Mutations in a minibinder against a nuclear transport factor 2 family protein

The target was a nuclear transport factor 2 family protein from Actinomycetes.

Target sequence: MENLSVQDRLDIADVLARYCVALDSRDWNLLERVFTPDAVAAYGRVGDPRGLPAIVGVVRASLEPLDASQHFIGTSLVEPDGEGGARGRTYLIAQHVRNQTPGGDQYVIAGTYVDRFVRTPGGWRISERRLVHTWTRGNPAVLS

Starting binder: MTFEKDENGYYILTEEDDDAYADAFLEARRRGDLERQAETYAEWEKYASRAEDGQRRLNRFAEHFSV

Modelled complex:
């Protein structure tokens, strides 16, 4: 039986949190401890970057122009994937602020990160991420 | 632009309508025209939020921006 230990679950929770801290503090090097080198992310129409450098490029381009961002995660279900790794669904609410944007200076995106996790010699990492949207509020011109 | 309503009072918008507004928004974005972006979104959102599957349409638009 492929069960996740308590330590596995705590380590995966740290990976999930590390992503959000990396983005919101603009600490791009921290993403090396979140994704595998060959990871893929499906960010919808933003793009489907393949490989850690491409993922960093996409998230950096989206977030660096903002005055503030906060990716807040909570509800998370993580289960064994039957292949020695794990899969998870984690809710997020992400606030974005860009001062003096015509139409309003805030845009909130809420959804679910749908992830695959793998074990590596350096610990758990995300190998695949997809963002599924649930609701939005505000002015998307903030994310110009 | 204006749209008609169906029998249930929802505005009738196609995926092509949604895509045309998204294209206009993104064209304004490429030009750095924040005012035009805001105007384009506000016009579209007025109808899209009151169309069938309105929340799904708003979410599809957000796919251009979220990470």
């Amino acid at each position: 039986m492929e069960n996740l230990s308590v330590q596995d679950r705590l380590d995966i929770a740290d990976v999930l949190a590390r992503y959000c801290v990396a983005l919101d503090s603009r600490d791009w090097n921290l993403l090396e401890r979140v994704f595998t080198p060959d990871a893929v992310a499906a960010y919808g129409r933003v793009g489907d970057p393949r490989g850690l450098p491409a993922i960093v490029g996409v998230v950096r381009a989206s977030l660096e122009p903002l005055d503030a961002s906060q990716h807040f995660i909570g509800t998370s279900l993580v289960e064994p994937d039957g292949e020695g790794g794990a899969r998870g669904r984690t809710y997020l609410i992400a606030q974005h602020v860009r001062n003096q944007t015509p139409g309003g200076d805030q845009y909130v995106i809420a959804g679910t990160y749908v992830d695959r996790f793998v074990r590596t010699p350096g610990g758990w990492r995300i190998s695949e991420r997809r963002l599924v949207h649930t609701w939005t509020r505000g002015n998307p011109a903030v994310l110009s | 632009m204006t749209f008609e309503k169906d029998e249930n009072g929802y505005y009738i918008l196609t995926e092509e309508d949604d895509d045309a507004y998204a294209d206009a928004f993104l064209e304004a974005r490429r030009r750095g025209d924040l005012e035009r972006q805001a105007e384009t979104y506000a016009e579209w959102e007025k109808y899209a939020s009151r169309a069938e599957d309105g929340q799904r349409r708003l979410n599809r638009f957000a796919e251009h921006f979220s990470v």

Nothing was tested at the bench, and every structure and change in binding described here is a computed prediction.

1. The first step was p.Asn59Gln + p.His64Glu. In the binder's third helix, Asn59 had lain against target His133 and Thr134, hydrogen-bonding to the latter's backbone, while His64 had bonded to target Arg45. Predicted binding was much weaker, and the starting binder remained the working design. No reliable complex emerged. The longer glutamine may have overshot the backbone partner, although either mutation could have been responsible.

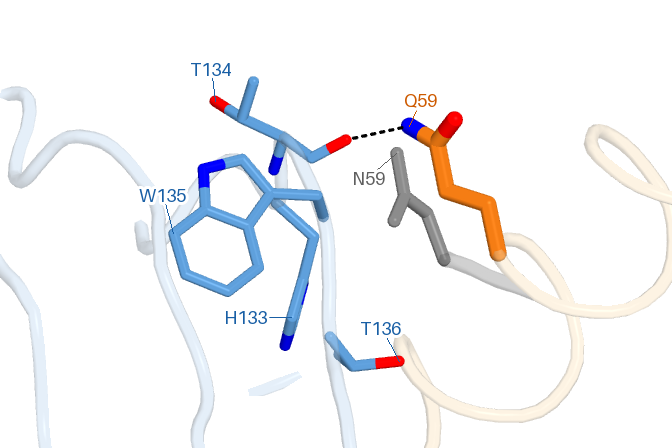
p.Asn59Gln beside target His133 and Thr134, with the old side chain gray, the new one orange and target residues blue. The close-ups each come from a single predicted structure, whose polar contacts are dashed; some don't hold up in repeat predictions, and the text doesn't count them.

2. In p.Ala22Ile + p.His64Asn, the first-helix alanine had made no steady target contact, whereas the histidine had bonded to target Arg45. Predicted binding was essentially unchanged, and neither mutation was kept. Ile22 also lacked a steady contact, and Asn64 rested against Arg45 without the hydrogen bond, which therefore seemed dispensable.

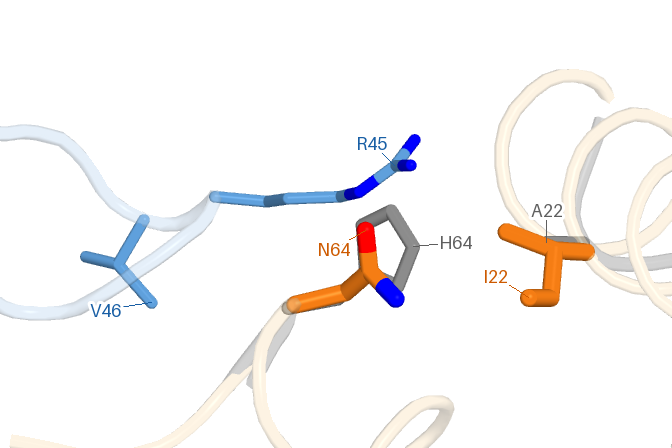
p.His64Asn and p.Ala22Ile, with target Arg45 and Val46.

3. The binder's terminal loop received p.Phe65Pro + p.Ser66Gly. Phe65 had touched target Pro140 and Leu143; Serine 66 had met target Ile109 and bonded to His133. The pair was predicted to weaken binding and was dropped. The binder's placement became uncertain, perhaps because proline removed both an aromatic ring and a backbone hydrogen-bond donor.

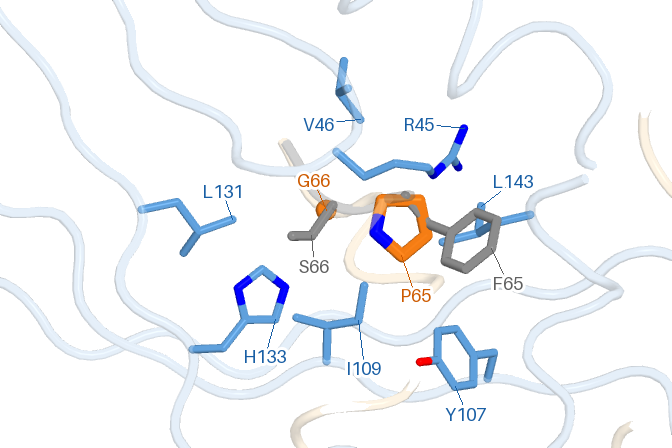
p.Phe65Pro and p.Ser66Gly among target Tyr107, Ile109, His133 and Leu143.

4. Next came p.Phe25Tyr + p.Asn59Ser. Phe25, in the first helix, had covered target Pro140 and Ala141, and Asn59 had bonded to target Thr134. Predicted binding fell sharply, so both were discarded. No dependable pose was found. Serine may have been too short for the bond, or tyrosine's hydroxyl unwelcome on a nonpolar patch.

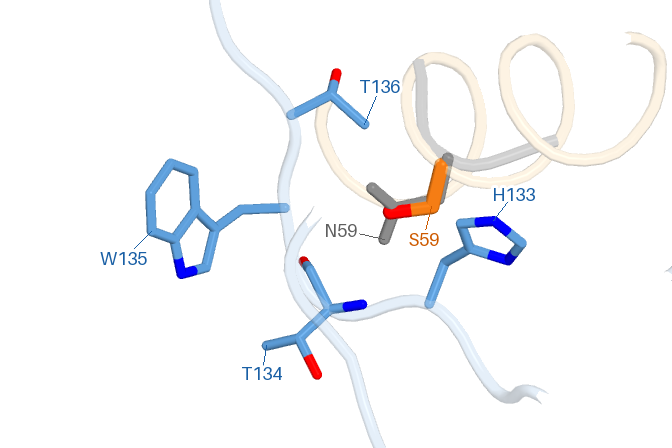
p.Asn59Ser laid onto the working design's pose, near target His133 and Thr134.

5. This step combined p.Leu34Phe + p.Asn59Tyr + p.Arg60His. Leu34, in the second helix, had touched target Pro102, Asn59 had met the target strand at His133 and Thr134, and Arg60 had sat near the similarly charged target Arg45. Predicted binding was far weaker, and the set was rejected. The complex was poorly defined. Any relief of repulsion was perhaps outweighed by fitting rings into sites that had held smaller groups.

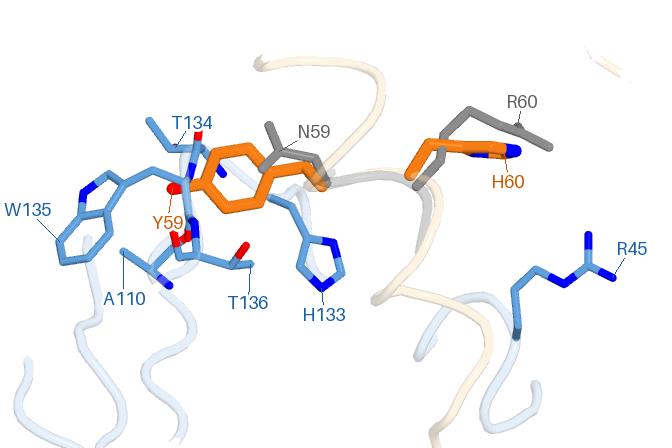
p.Asn59Tyr and p.Arg60His laid onto the working design's pose, near target Arg45, His133 and Thr134.

6. With p.Arg29Tyr + p.Glu63Lys, the binder exchanged an arginine that had bonded to the backbone of target Leu143 and a glutamate that had paired, backbone to backbone, with target Arg45 and Val46. The mutations were predicted to weaken binding greatly and were abandoned. No convincing arrangement resulted. Lysine beside Arg45 plausibly introduced repulsion, though the loss of Arg29 may also have mattered.

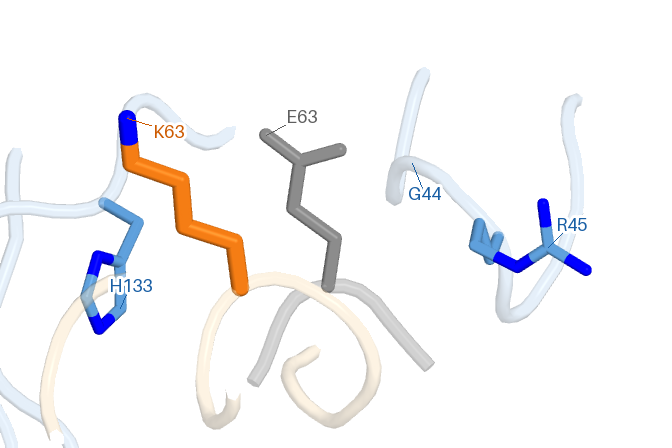
p.Glu63Lys beside target Gly44, Arg45 and His133.

7. The mutations p.Gln37His + p.Val67Ile followed. Gln37 had bonded to target Ser144. The terminal Val67 had nestled against target Tyr43, Val59 and Ser62, its backbone bonding to target Tyr19 and Tyr113. Predicted binding was weaker, and the working design stood. The pose was unresolved; an extra carbon may have crowded the valine's site, or histidine may have missed Ser144.

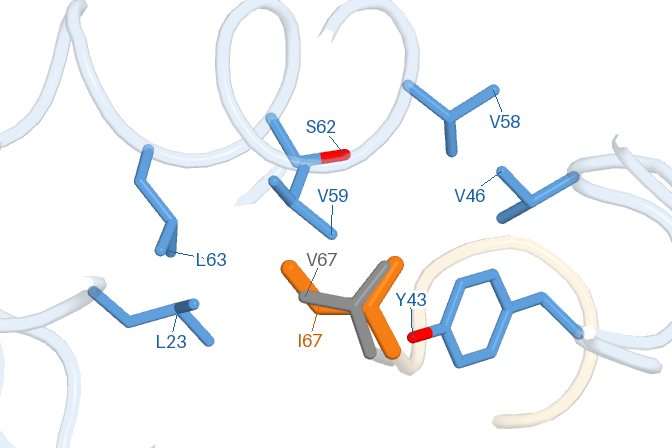
p.Val67Ile among target Tyr43, Val59, Ser62 and Leu63.

8. In p.Arg29Ser + p.Phe61Trp, the arginine had reached target Leu143 and Ser144, and the phenylalanine had leaned on target Pro140. The model predicted weaker binding, so neither was retained. It could not place the binder securely. Serine probably lacked the reach of arginine, and tryptophan may have been too broad.

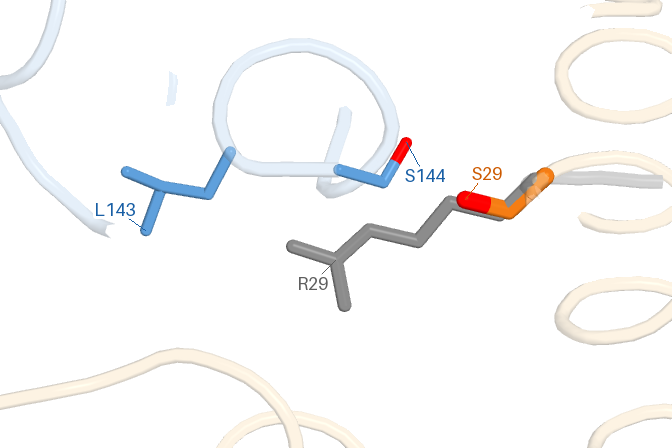
p.Arg29Ser near target Leu143 and Ser144.

9. The pair p.Leu34Tyr + p.Arg60Lys replaced the leucine on target Pro102 and the arginine near target Arg45. Predicted binding declined, and the pair was set aside. No trustworthy contacts could be read. Lysine preserved the positive charge, so suspicion fell more on a second aromatic ring at binder position 34.

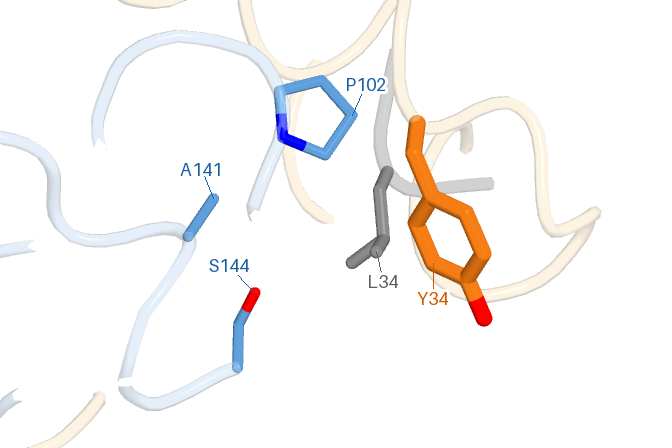
p.Leu34Tyr near target Pro102, Ala141 and Ser144.

10. Three positions changed in p.Tyr41Met + p.His64Asn + p.Val67Ser. Tyr41 had rested on target Pro140, His64 on target Arg45, and Val67 against target Tyr43 and Val59. Predicted binding was much weaker, and none was adopted. The binder had no settled position. Since Asn64 had been tolerated in step 2, lost nonpolar packing at 41 or 67 was the likelier cause.

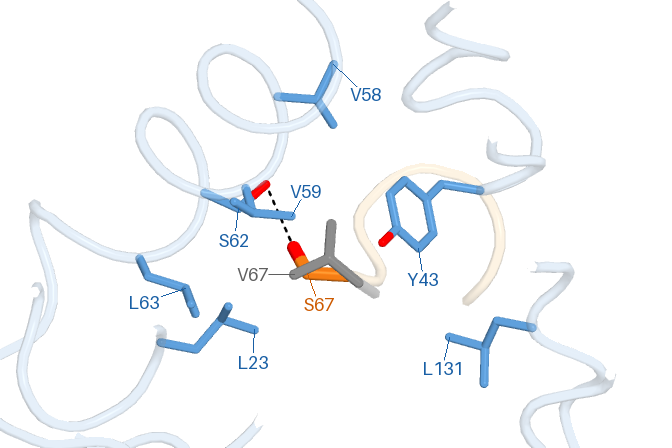
p.Val67Ser among target Tyr43, Val59, Ser62 and Leu63.

11. The step p.Leu34Val + p.His64Tyr revisited the leucine touching target Pro102 and the histidine bonded to target Arg45. It was predicted to strengthen binding, and the variant became the working design. Val34 still met Pro102, and Tyr64 both bonded to and lay against Arg45, while binder Arg29 lost touch with target Ser144. These similar contacts did not explain the gain, although a broader ring may have suited arginine's flat charged group.

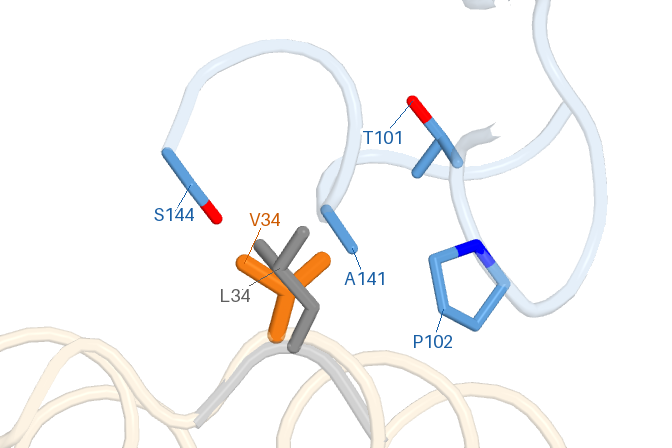
p.Leu34Val near target Thr101 and Pro102.

12. In p.Ala38Asn + p.Asn59Leu, the alanine had touched target Pro102 and the asparagine had bonded to target Thr134. Predicted binding dropped steeply, and both were rejected. No credible complex formed. Leucine resembles asparagine in size but cannot make its side-chain hydrogen bond. All four replacements of Asn59 had now fared badly, suggesting a specific fit, though none was made alone.

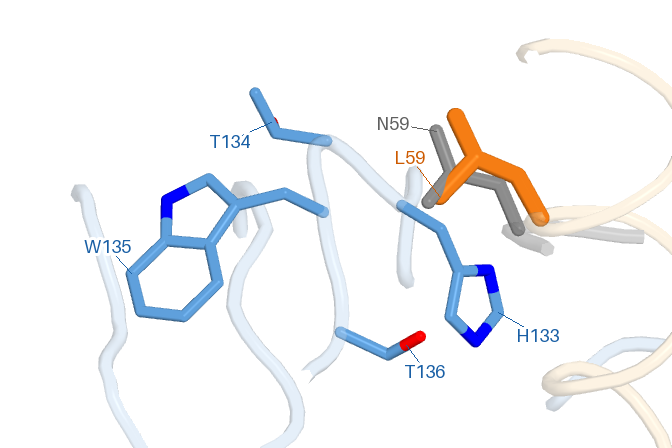
p.Asn59Leu beside target His133 and Thr134.

13. Then came p.Arg29Lys + p.Ser66Gly. Arg29 had bonded to the backbone of target Leu143, and Ser66 had touched target Ile109 and bonded to His133. Predicted binding was stronger, and both were carried forward. Lys29 met target Ser144, while Gly66 only grazed its surroundings. The backbones of binder Ala62 and Phe65 gained bonds to target His133, and Phe65 reached target Tyr107. Glycine may have let the loop settle closer, which also made proline the likelier culprit in step 3.

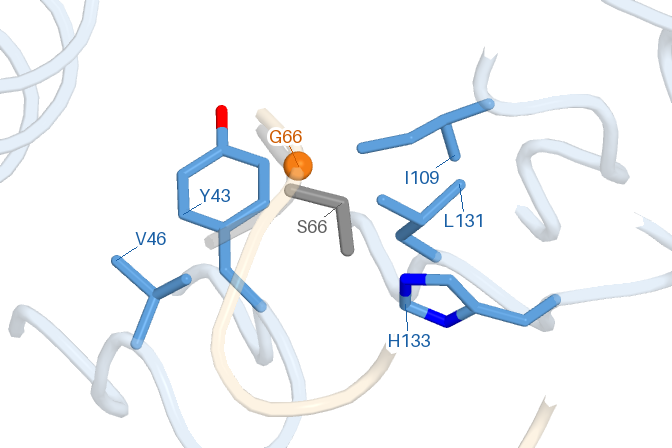
p.Ser66Gly among target Tyr43, Ile109, Leu131 and His133.

14. The second helix received p.Glu35Gln + p.Tyr41Trp, at residues that had touched target Pro102 and Pro140, respectively. The pair was predicted to weaken binding markedly and was not kept. Trp41 stayed on Pro140 and added a bond to the backbone of target Gly138, but Gln35 scarcely reached Pro102 and binder Lys29 left target Ser144. The larger ring may have displaced the helices; an added hydrogen bond did not guarantee a gain.

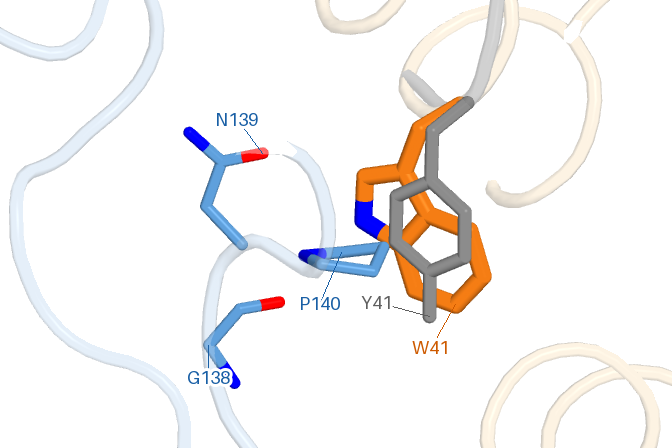
p.Tyr41Trp beside target Gly138, Asn139 and Pro140.

15. In p.Gln37Thr + p.Ala38Trp, the glutamine had bonded to target Ser144 and the alanine had faced target Pro102. Predicted binding was weaker, leaving the working design in place. Thr37 touched target Ala141 instead, and Trp38 spread over target Pro102 and Gly103. The added surface apparently failed to repay the lost bond, or itself fitted awkwardly.

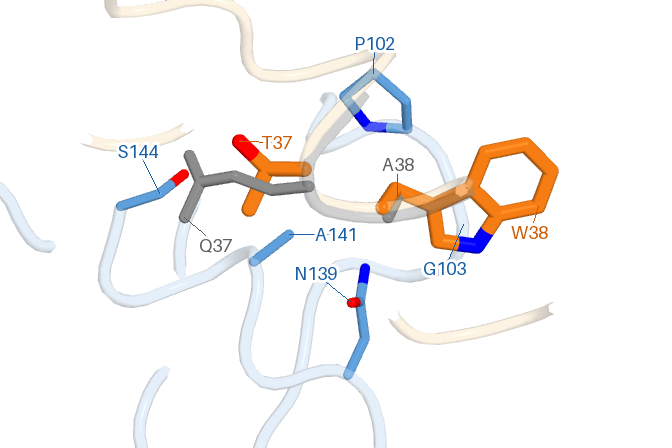
p.Ala38Trp and p.Gln37Thr near target Pro102, Gly103, Ala141 and Ser144.

16. The step p.Ala62Leu + p.Val67Glu altered an alanine that had touched target Thr136 and bonded through its backbone to His133, and the valine lodged against target Tyr43, Val59, Ser62 and Leu63. Predicted binding was far weaker, and both were discarded. The pose became unreliable. Burying a charged side chain in a largely nonpolar site was probably costly, and leucine may have crowded the target strand.

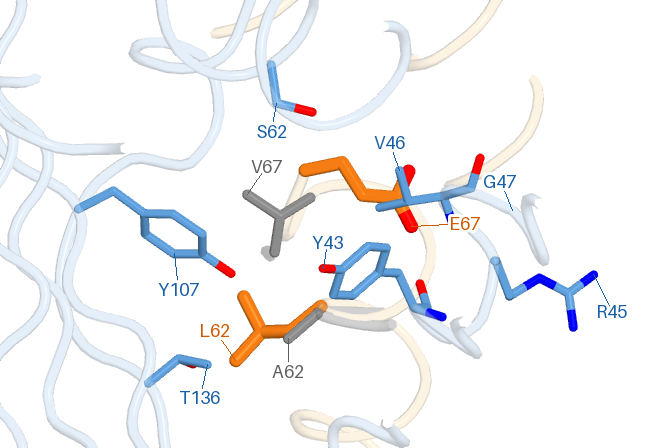
p.Val67Glu and p.Ala62Leu laid onto the working design's pose, near target Tyr43, Ser62 and Thr136.

17. In p.Ala22Ile + p.Glu35Ala + p.Gln55Leu, Ala22 had lacked steady contacts, Glu35 had touched target Pro102, and Gln55 had by now only brushed target Thr134 to Thr136. The trio was predicted to strengthen binding and became the working design. Ala35 kept Pro102, Leu55 settled on target Trp135, and Ile22 again had no steady partner. Binder Arg60 was no longer close to target Arg45, and binder Phe61 left target Pro140. Nonpolar packing on tryptophan and reduced repulsion were plausible benefits, but no mutation was isolated.

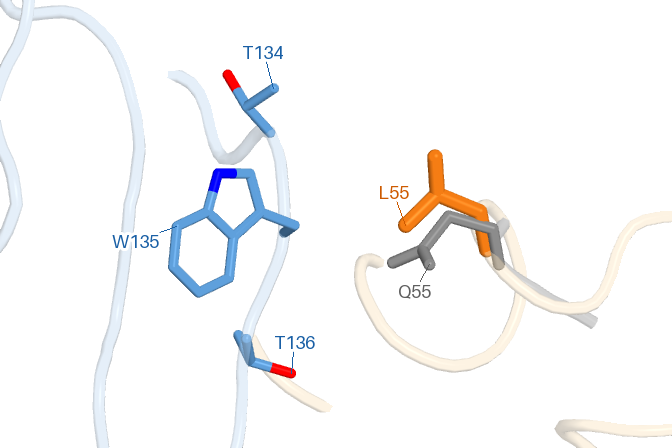
p.Gln55Leu beside target Thr134, Trp135 and Thr136.

18. The pair p.Val34Leu + p.Lys46His changed the valine on target Pro102 and a second-helix lysine with no steady target contact. Predicted binding was much weaker, and neither was accepted. No firm pose was obtained. Leucine had been accommodated in the starting binder, so either its surroundings had changed or His46 disturbed the binder itself; the earlier contacts could not settle this.

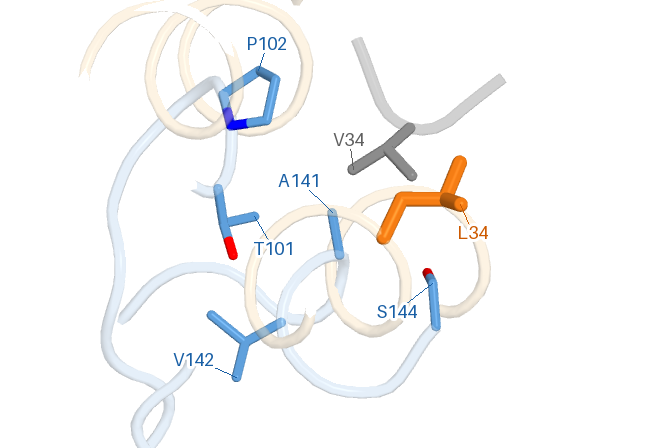
p.Val34Leu laid onto the working design's pose, near target Thr101 and Pro102.

The best design was that of step 17, carrying p.Ala22Ile + p.Arg29Lys + p.Leu34Val + p.Glu35Ala + p.Gln55Leu + p.His64Tyr + p.Ser66Gly. Its interface was confidently modelled, and its predicted binding was far stronger than at the start.

Final binder: MTFEKDENGYYILTEEDDDAYIDAFLEAKRRGDVARQAETYAEWEKYASRAEDGLRRLNRFAEYFGV

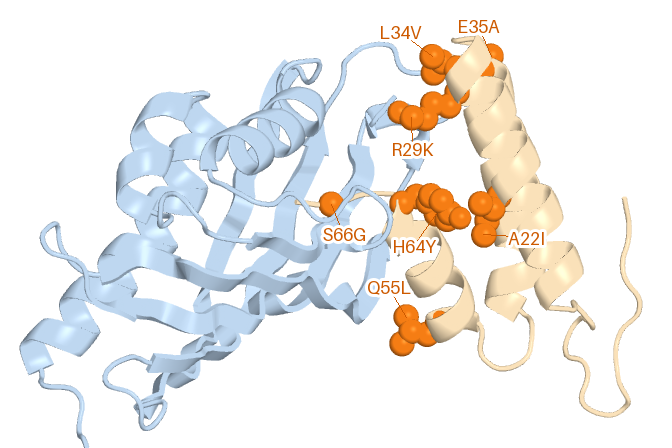
The whole final complex, with the target pale blue, the binder pale orange and side chains differing from the start as orange spheres.

Because mutations always came in groups, the preferences at single positions remained inferences. The predictions favored a binder whose third helix and tail hugged the target: Asn59 bonding to the backbone of target Thr134, a small Ala62 against His133, and Glu63 pairing through its backbone with Arg45 and Val46. They favored binder Tyr64 on target Arg45, Phe65 on Tyr107, Pro140 and Leu143, a flexible Gly66, and a compact terminal Val67 among the target's Tyr43, Val59 and Leu63, its backbone held by Tyr19 and Tyr113.

Elsewhere the predictions favored nonpolar contacts: binder Leu55 on target Trp135, small Val34 and Ala35 on Pro102, and the rings of Phe25 and Tyr41 on Pro140. Binder Gln37 supplied a hydrogen bond to target Ser144. They disfavored variants that replaced binder Asn59 or Val67, put a positive charge at 63 or proline at 65, or added bulk at 34, 38, 41 or 62.